Single-residue mutants of a minibinder against a DUF3304 domain-containing protein

The target was a DUF3304 domain-containing protein from Oxalobacteraceae.

Target sequence: MKNWNHVTGSEKNGSGLQDRRGMLKFLGLGFLMPLAACNQGEGKPREHIVLNAEMFSYIDRPVFDIFFNGEDLGVMNNYGATGTIVGVRIPFGAQTLSWRLDGPRGMPRNGETVNMKNALVIAPGQIPPHIRYVGIHLYPDDTAEVTFSEGVPERTARGEEILAKRKQVDSK

Starting binder sequence: EETFIERAARYLHRPGRKIRLALPKPDRYDDENNGPFFAISDDALGFYQNGKYYRYDYETGEIEELTEEEAEELAEELAAAR

Folding the sequences together gives this model.
């Protein structure tokens, strides 16, 4: 669904119509309860978490239509990244992730939507309380990986190996 | 032929796109990778490539190198507009 990420709010543009209400609710919870909400317990299980995201592509062609749980996270060039995407809502449970392969006319698989081949499940207990970021990593074998970190995400060891092999080929 | 930046700009400049970006730190991205977009505004696309910040103007198609201060201003303008 090329919707709004929100549930969450609204997708309109315009000065008074920005999605800040969703973010204000999130920020308001943060501002209104910093001292009192040290006890995580409002007694209800959390259905989701909001993290900043960075995506990294280890694929040798551009990717478009990157949808993570229905939220459009944009595009990446070959071997590219998105930088930090603020305030991505991640539901607990099974994750969905897809991307569309780009390339010049006639390139094999051009225009194909890839649905992540591997299963990915995120449960509340898997995310320590100090985590602020999710790294989303796309691989050329149609798989993807997520990482959780307190600081800005880094490339995975697998991703670094792919990039290193690319540089070695280019230097020849 | 249409470059990746031109294709990305057309894709990202569509109504209802609401991707919230923060300025990347330049020392975290290799220059061989086409680096992240850092601003998506009504007028321009901000992108990082080869250790430098750039602005692509949707209307003219021109690409202008930015200083880091100019890139921060562009990124902050987009965040405020959201």
């Amino acid at each position: 669904m090329k919707n709004w990420n929100h549930v969450t709010g609204s997708e309109k543009n315009g000065s008074g119509l920005q999605d800040r209400r969703g973010m204000l609710k999130f920020l308001g919870l943060g501002f209104l309860m910093p001292l009192a909400a040290c006890n995580q317990g409002e007694g209800k299980p959390r259905e989701h978490i909001v993290l900043n995201a960075e995506m990294f592509s280890y694929i040798d062609r551009p990717v478009f239509d990157i949808f993570f749980n229905g939220e459009d996270l944009g595009v990446m060039n070959n071997y590219g990244a998105t930088g930090t995407i603020v305030g991505v809502r991640i539901p607990f449970g099974a994750q969905t992730l897809s991307w569309r392969l780009d390339g010049p006319r006639g390139m094999p698989r051009n225009g194909e939507t890839v649905n992540m081949k591997n299963a990915l499940v995120i449960a509340p207990g898997q995310i320590p309380p100090h985590i602020r970021y999710v790294g989303i990593h796309l691989y050329p074998d149609d798989t993807a990986e997520v990482t959780f970190s307190e600081g800005v995400p880094e490339r995975t060891a697998r991703g670094e190996e792919i990039l290193a092999k690319r540089k070695q080929v280019d230097s020849k | 032929e249409e470059t990746f930046i031109e294709r990305a700009a057309r894709y990202l400049h569509r109504p209802g796109r609401k991707i919230r970006l923060a300025l990347p730190k330049p020392d975290r991205y290799d220059d061989e990778n086409n680096g992240p977009f850092f601003a998506i505004s009504d007028d321009a696309l901000g992108f990082y490539q080869n250790g430098k910040y750039y602005r692509y103007d949707y209307e003219t198609g021109e690409i202008e190198e930015l200083t880091e201060e100019e890139a921060e201003e562009l990124a902050e303008e987009l965040a405020a507009a959201r």

All structures and binding effects described here were predicted by a model, and experiments might show otherwise.

1. G35V, in a binder loop, ranked higher than the starting design. The glycine had only grazed target A81, and the valine lightly touched target N77 as well. Nearby, binder N33 came to rest against target N78, while binder P36 lost contact with target G83. With so little direct contact, the benefit may have come from the branched side chain restricting a flexible loop. This mutant became the running best.

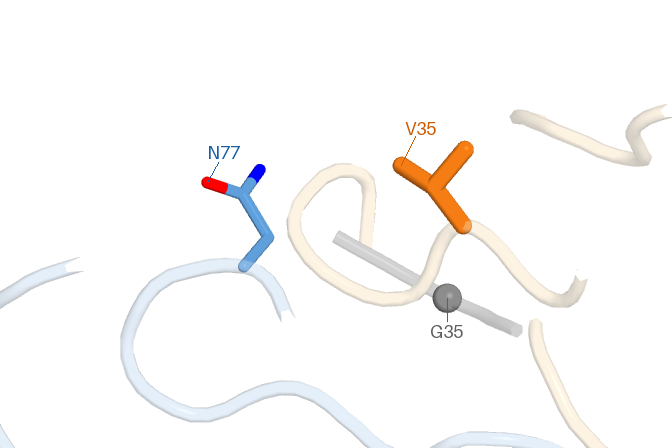
Binder edit G35V beside target N77, with the old side chain in gray, the new one in orange and the target in blue. Each close-up shows one of several predicted models, with close polar atoms joined by dashes; the description keeps to bonds found in a majority of the models.

2. L12Y, in the binder's first helix, strengthened predicted binding. Leucine had leaned on target V75 alone. Tyrosine covered target G74 and V75 and hydrogen-bonded to the V75 backbone, and binder I19 gained contact with target D72 and L73. A broad ring with a polar tip probably suited this exposed stretch of main chain, even though binder R7 now lay near the like-charged target R100. The edit was carried forward.

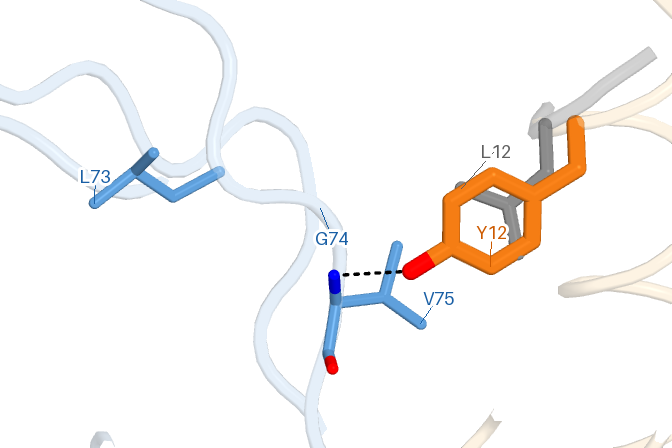
Binder edit L12Y with target L73, G74 and V75.

3. F4L, near the start of the first helix, ranked lower than the running best. Phenylalanine had spread across a largely nonpolar patch formed by target P62, F64, V75, M76 and N77. Leucine no longer reached V75 or M76, and a salt bridge between binder D31 and target R166 also disappeared. Hydrophobic character alone apparently could not replace the breadth of the ring, and F4 was retained.

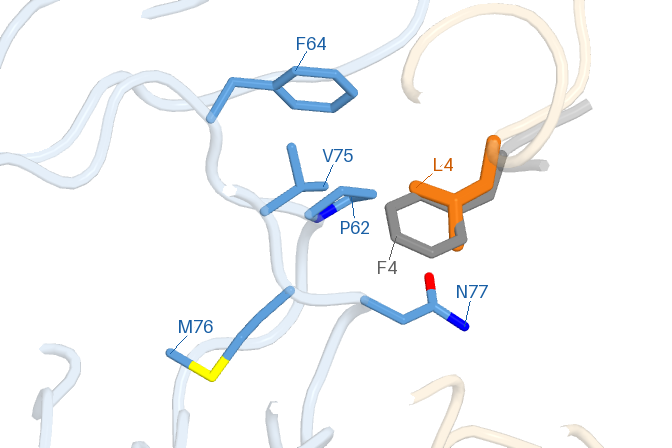
Binder edit F4L with target P62, F64, V75, M76 and N77.

4. Y11F, also in the first helix, was predicted to be deleterious and was not kept. The ring still lay against target F64, D65, G74 and V75, but without the hydroxyl it lost the hydrogen bonds to target D65 and D72, along with its packing against D72. Because the residues differ only by that hydroxyl, the result suggested that donating hydrogen bonds to these carboxylates was useful.

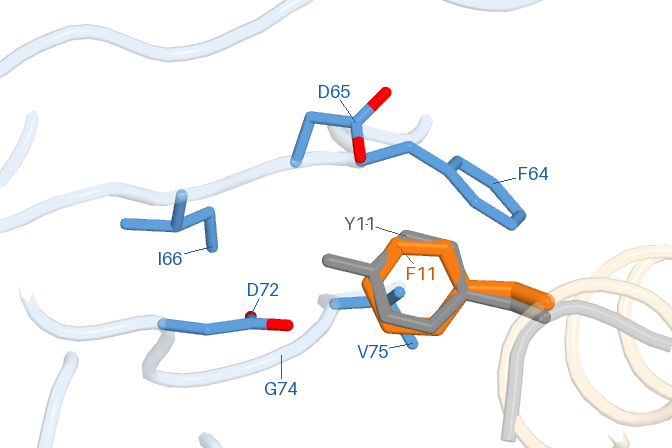
Binder edit Y11F with target residues including F64, D65 and D72.

5. With Y11L, predicted binding was much weaker than for the running best. Leucine kept only the contact with target F64, giving up the tyrosine's hydrogen bonds and its packing against target D65, D72, G74 and V75. Set beside the smaller penalty for phenylalanine, this implied that the flat aromatic ring contributed in its own right, in addition to the hydroxyl. The binder kept Y11.

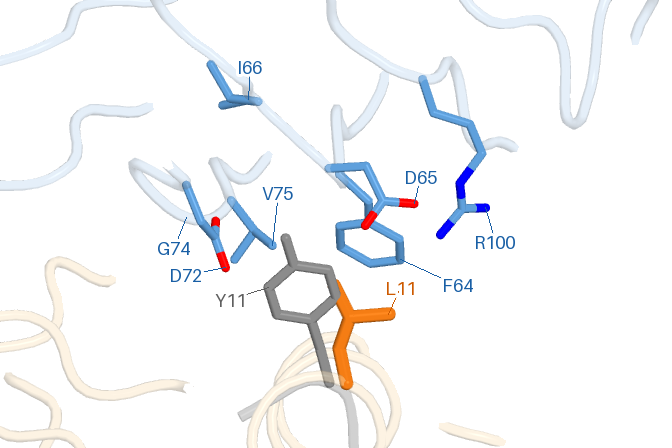
Binder edit Y11L with target residues including F64, D65, D72, G74 and V75.

6. R17K, in a binder loop, was predicted to be neutral. Arginine had formed a salt bridge with D72 on a target strand, and lysine formed one too. A positive charge on a long, flexible side chain seemed sufficient here, with no evident need for the guanidinium group. The running best was unchanged.

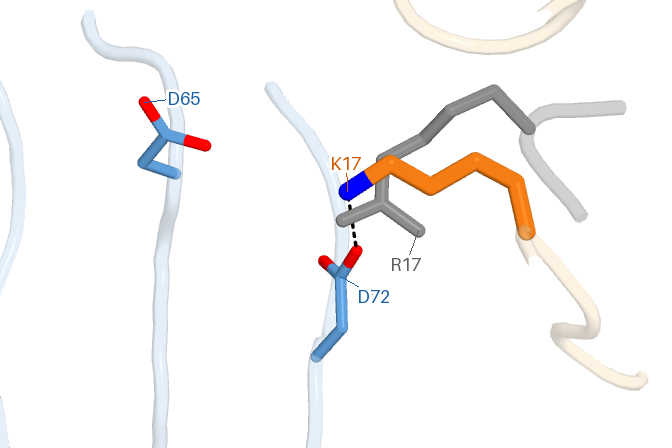
Binder edit R17K with target D65 and D72.

7. The F4H mutant ranked far lower and was set aside. Histidine stayed against target M76 and N77 but lost the phenylalanine's contacts with target P62, F64 and V75. Further along the helix, binder Y11 lost its hydrogen bond to target D65. The smaller, more polar ring was probably a poor match for the nonpolar patch and may have altered how the helix sat.

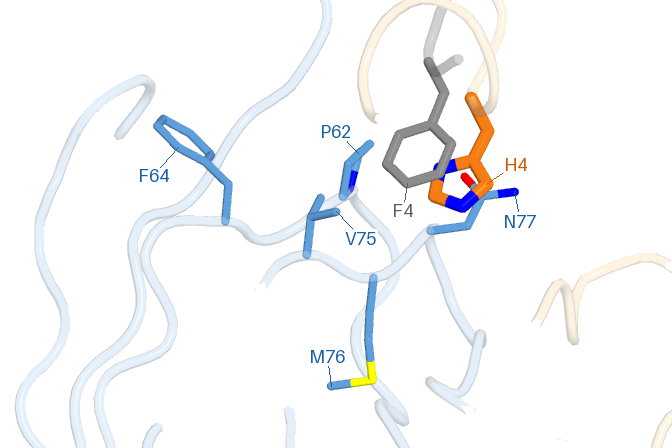
Binder edit F4H with target P62, F64, V75, M76 and N77.

8. N34D, next to the loop valine introduced earlier, was predicted to be beneficial. Asparagine had rested on target G80 and hydrogen-bonded to the backbone of target A81. Aspartate gave up the G80 contact, kept the hydrogen bond and added a salt bridge with target R155. Binder P36 also settled against target T82 and G83, while binder I19 drew away from target L73. Adding a complementary charge with almost no change in size was the likeliest source of the gain, and the edit joined the running best.

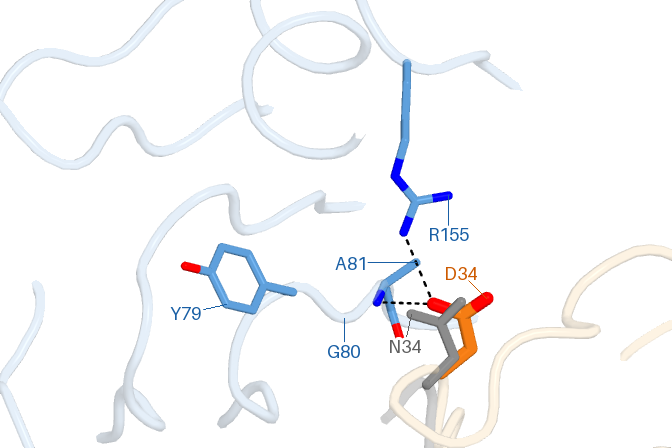
Binder edit N34D with target Y79, G80, A81 and R155.

9. R28D, earlier in the same loop, weakened predicted binding. Arginine had formed a salt bridge with target E54, lain along target V152 and hydrogen-bonded to the backbone of target P153. Aspartate held no lasting contact, and the backbone hydrogen bond from binder N33 to target N77 was also lost. Both the shorter reach and a negative charge near E54 could have contributed. R28 was retained.

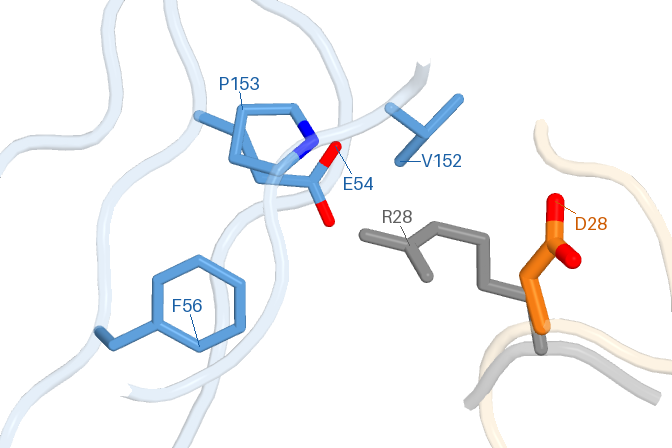
Binder edit R28D with target E54, F56, V152 and P153.

10. K18R, a loop edit that preserved positive charge, ranked about level with the running best. Neither lysine nor arginine engaged the target consistently. A salt bridge appeared between binder R14 and target D65, but it brought no evident advantage, and the edit was not carried forward.

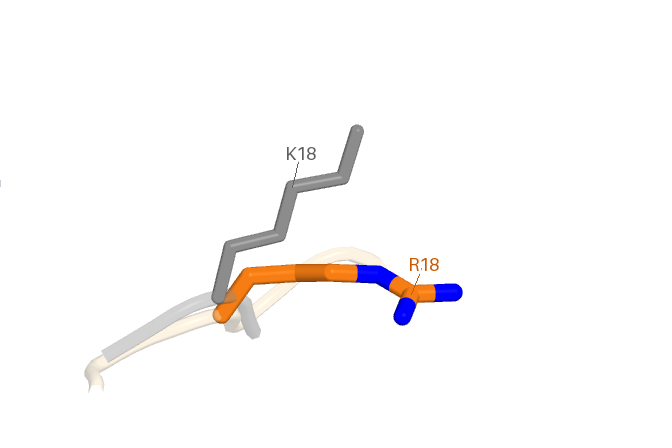
Binder edit K18R, with no target residue close enough to be drawn.

11. N33D left predicted binding essentially unchanged. This loop residue hydrogen-bonded to target N77 through its backbone, an interaction that aspartate preserved while adding contact with target Y79. Binder I19 and Y29 also gained packing against target L73 and A81, respectively. Unlike the aspartate at binder position 34, this one formed no salt bridge, which may explain the different result. N33 stayed.

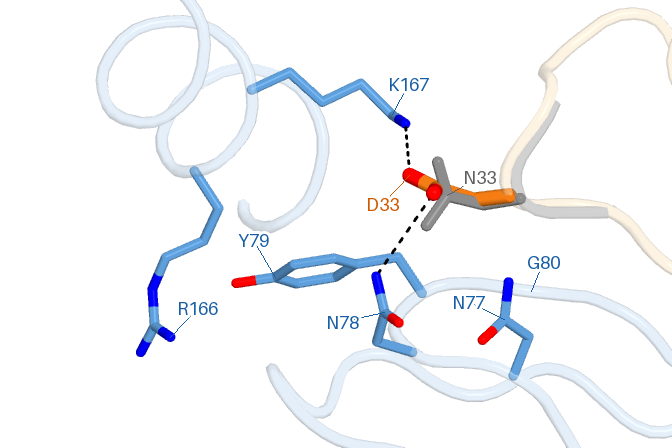
Binder edit N33D with target residues including N77, N78, Y79 and R166.

12. The R28Y mutant ranked about the same as the running best and was not adopted. Tyrosine kept the contact with target V152 but lacked the arginine's salt bridge to target E54 and hydrogen bond to target P153. Positive charge therefore appeared dispensable at this position. Taken with R28D, the result suggested that reaching V152, or avoiding an acid near E54, mattered more.

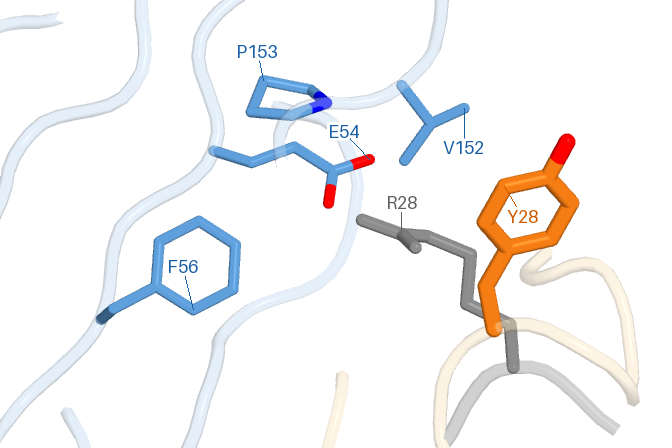
Binder edit R28Y with target E54, F56, V152 and P153.

13. L78A, in the binder's second helix, ranked higher. Neither the leucine nor the alanine made persistent contact with the target, and the only change at the interface was that binder I19 again met target L73. The contacts did not readily explain the gain, although a small, helix-favoring residue might have acted indirectly through the binder's own fold. This mutant became the running best.

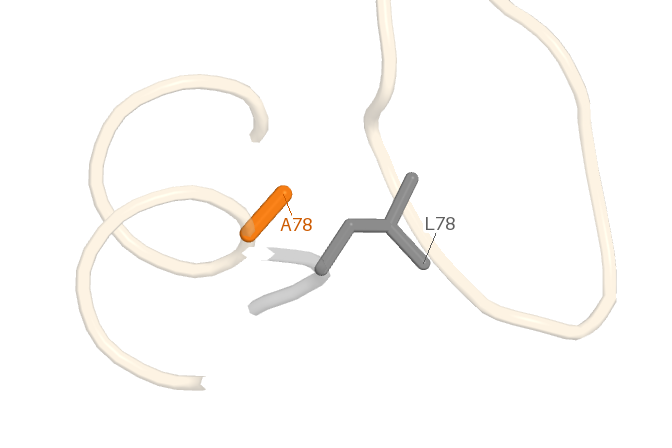
Binder edit L78A, with no target residue near enough to appear.

14. For the loop edit D31S, predicted binding was about the same. Aspartate had paired with R166 on a target helix, whereas serine made no stable contact. Binder N33 gained a hydrogen bond to R166, which may have compensated, or the original salt bridge may have contributed little. The running best kept D31.

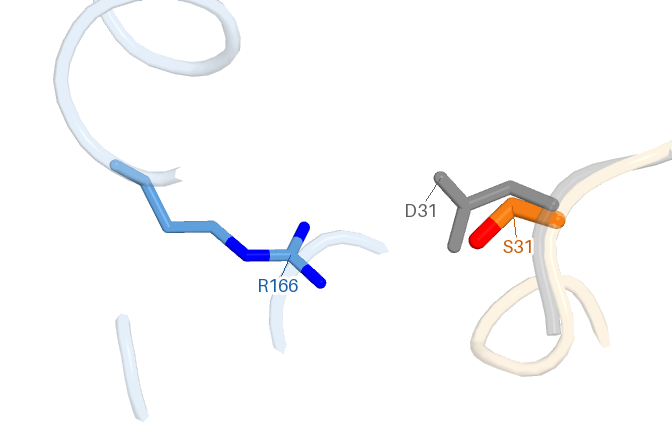
Binder edit D31S with target R166.

15. D34H was predicted to be deleterious. In place of the aspartate's hydrogen bond to target A81 and salt bridge with target R155, histidine lay against target G80 and A81 and hydrogen-bonded to R155 and the backbone of target Y79. Binder Y29 also lost its hydrogen bond to target E54. The new contacts apparently did not make up for these losses, particularly the charge pairing, and D34 remained.

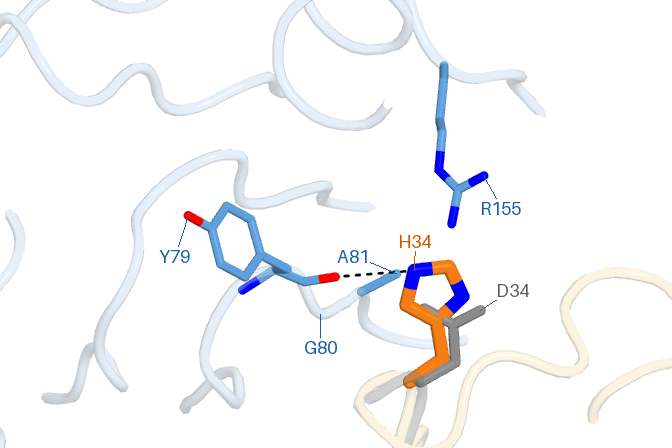
Binder edit D34H with target Y79, G80, A81 and R155.

16. L21G, in a binder loop, ranked neither clearly higher nor lower. Leucine had only brushed target T84 and I85, and glycine did likewise, while binder I19 and Y29 gained contact with target I85 and E54, respectively. The leucine side chain seemed to add little in this segment, where the flanking binder residues hydrogen-bonded to the target through their backbones. The edit was not kept.

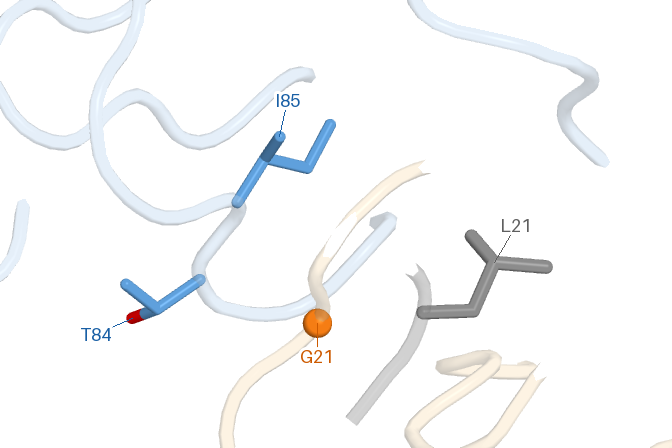
Binder edit L21G with target T84 and I85.

17. Predicted binding was weaker with D34A. Alanine made only glancing contact with target G80, A81 and R155, and the aspartate's hydrogen bond and salt bridge were gone. Asparagine, histidine and alanine had each ranked below aspartate, consistent with a preference for negative charge opposite R155. The running best was unchanged.

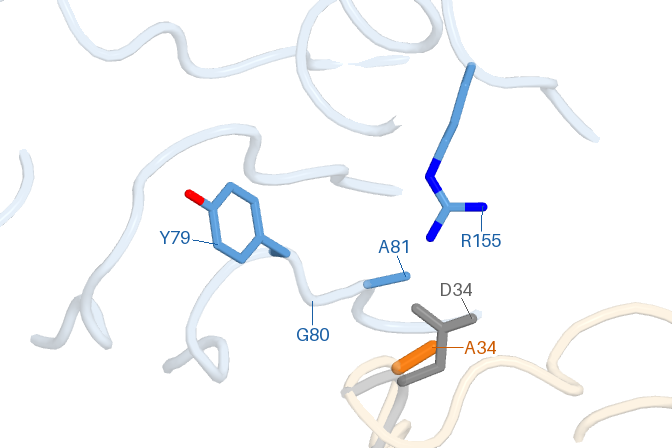
Binder edit D34A with target Y79, G80, A81 and R155.

18. F4L, made this time on the running best that included N34D and L78A, ranked far lower. Leucine held on to target N77 alone, losing target P62, F64, V75 and M76, and binder I19 parted from target L73. The penalty was larger than in mutant 3, in keeping with the fuller loss of nonpolar contact, although why leucine sat differently in this background was unclear. F4 was retained.

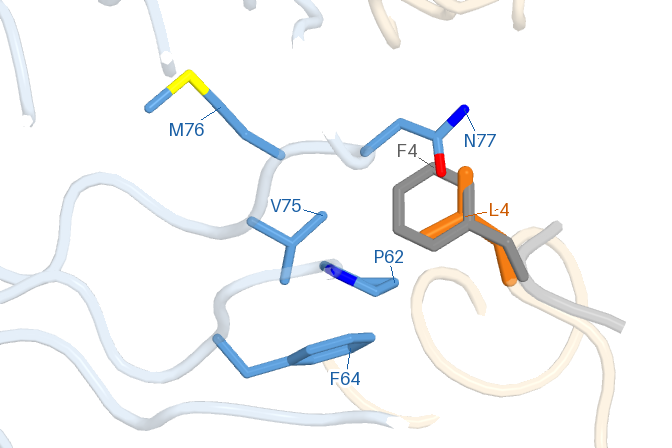
Binder edit F4L among target P62, F64, V75, M76 and N77.

The best design overall was mutant 13, which carried G35V+L12Y+N34D+L78A. It ranked far higher than the starting design, and its interface was predicted with confidence.

Final binder sequence: EETFIERAARYYHRPGRKIRLALPKPDRYDDENDVPFFAISDDALGFYQNGKYYRYDYETGEIEELTEEEAEELAEEAAAAR

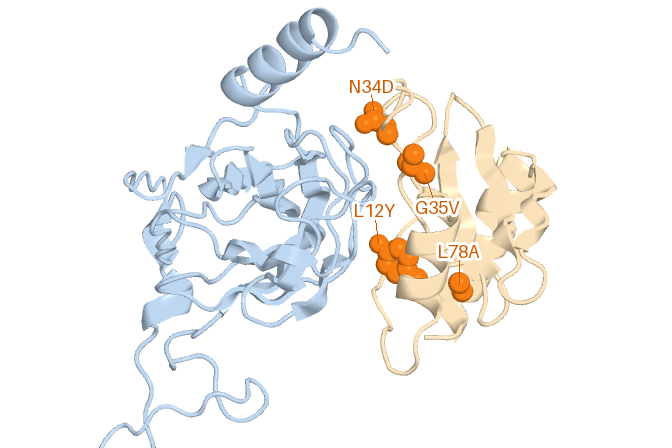
The whole final complex, with the target in pale blue, the binder in pale orange and the side chains that differ from the start as orange spheres.

The predictions favored a binder whose first helix laid aromatic side chains over the target surface around F64, G74 and V75. Binder position 4 did best with phenylalanine spanning the nonpolar patch. Positions 11 and 12 did best with tyrosine, which combined ring packing with hydrogen bonds, to target D65 and D72 from position 11 and to the target V75 backbone from position 12.

In the binder's loops, the predictions favored aspartate at position 34, opposite target R155, and valine over glycine at position 35. Arginine or lysine served at position 17, opposite target D72, and arginine or tyrosine at position 28, against target V152. Binder R20 and A22 paired backbone to backbone with target V86 and T84, although no mutant tested them. Binder positions 18, 21, 31 and 33 tolerated the edits tried, and away from the interface alanine was preferred to leucine at position 78. The changes to avoid, by these predictions, were leucine or histidine at position 4, loss of the hydroxyl and especially the ring at position 11, a short acidic side chain at position 28, and removal of the negative charge at position 34.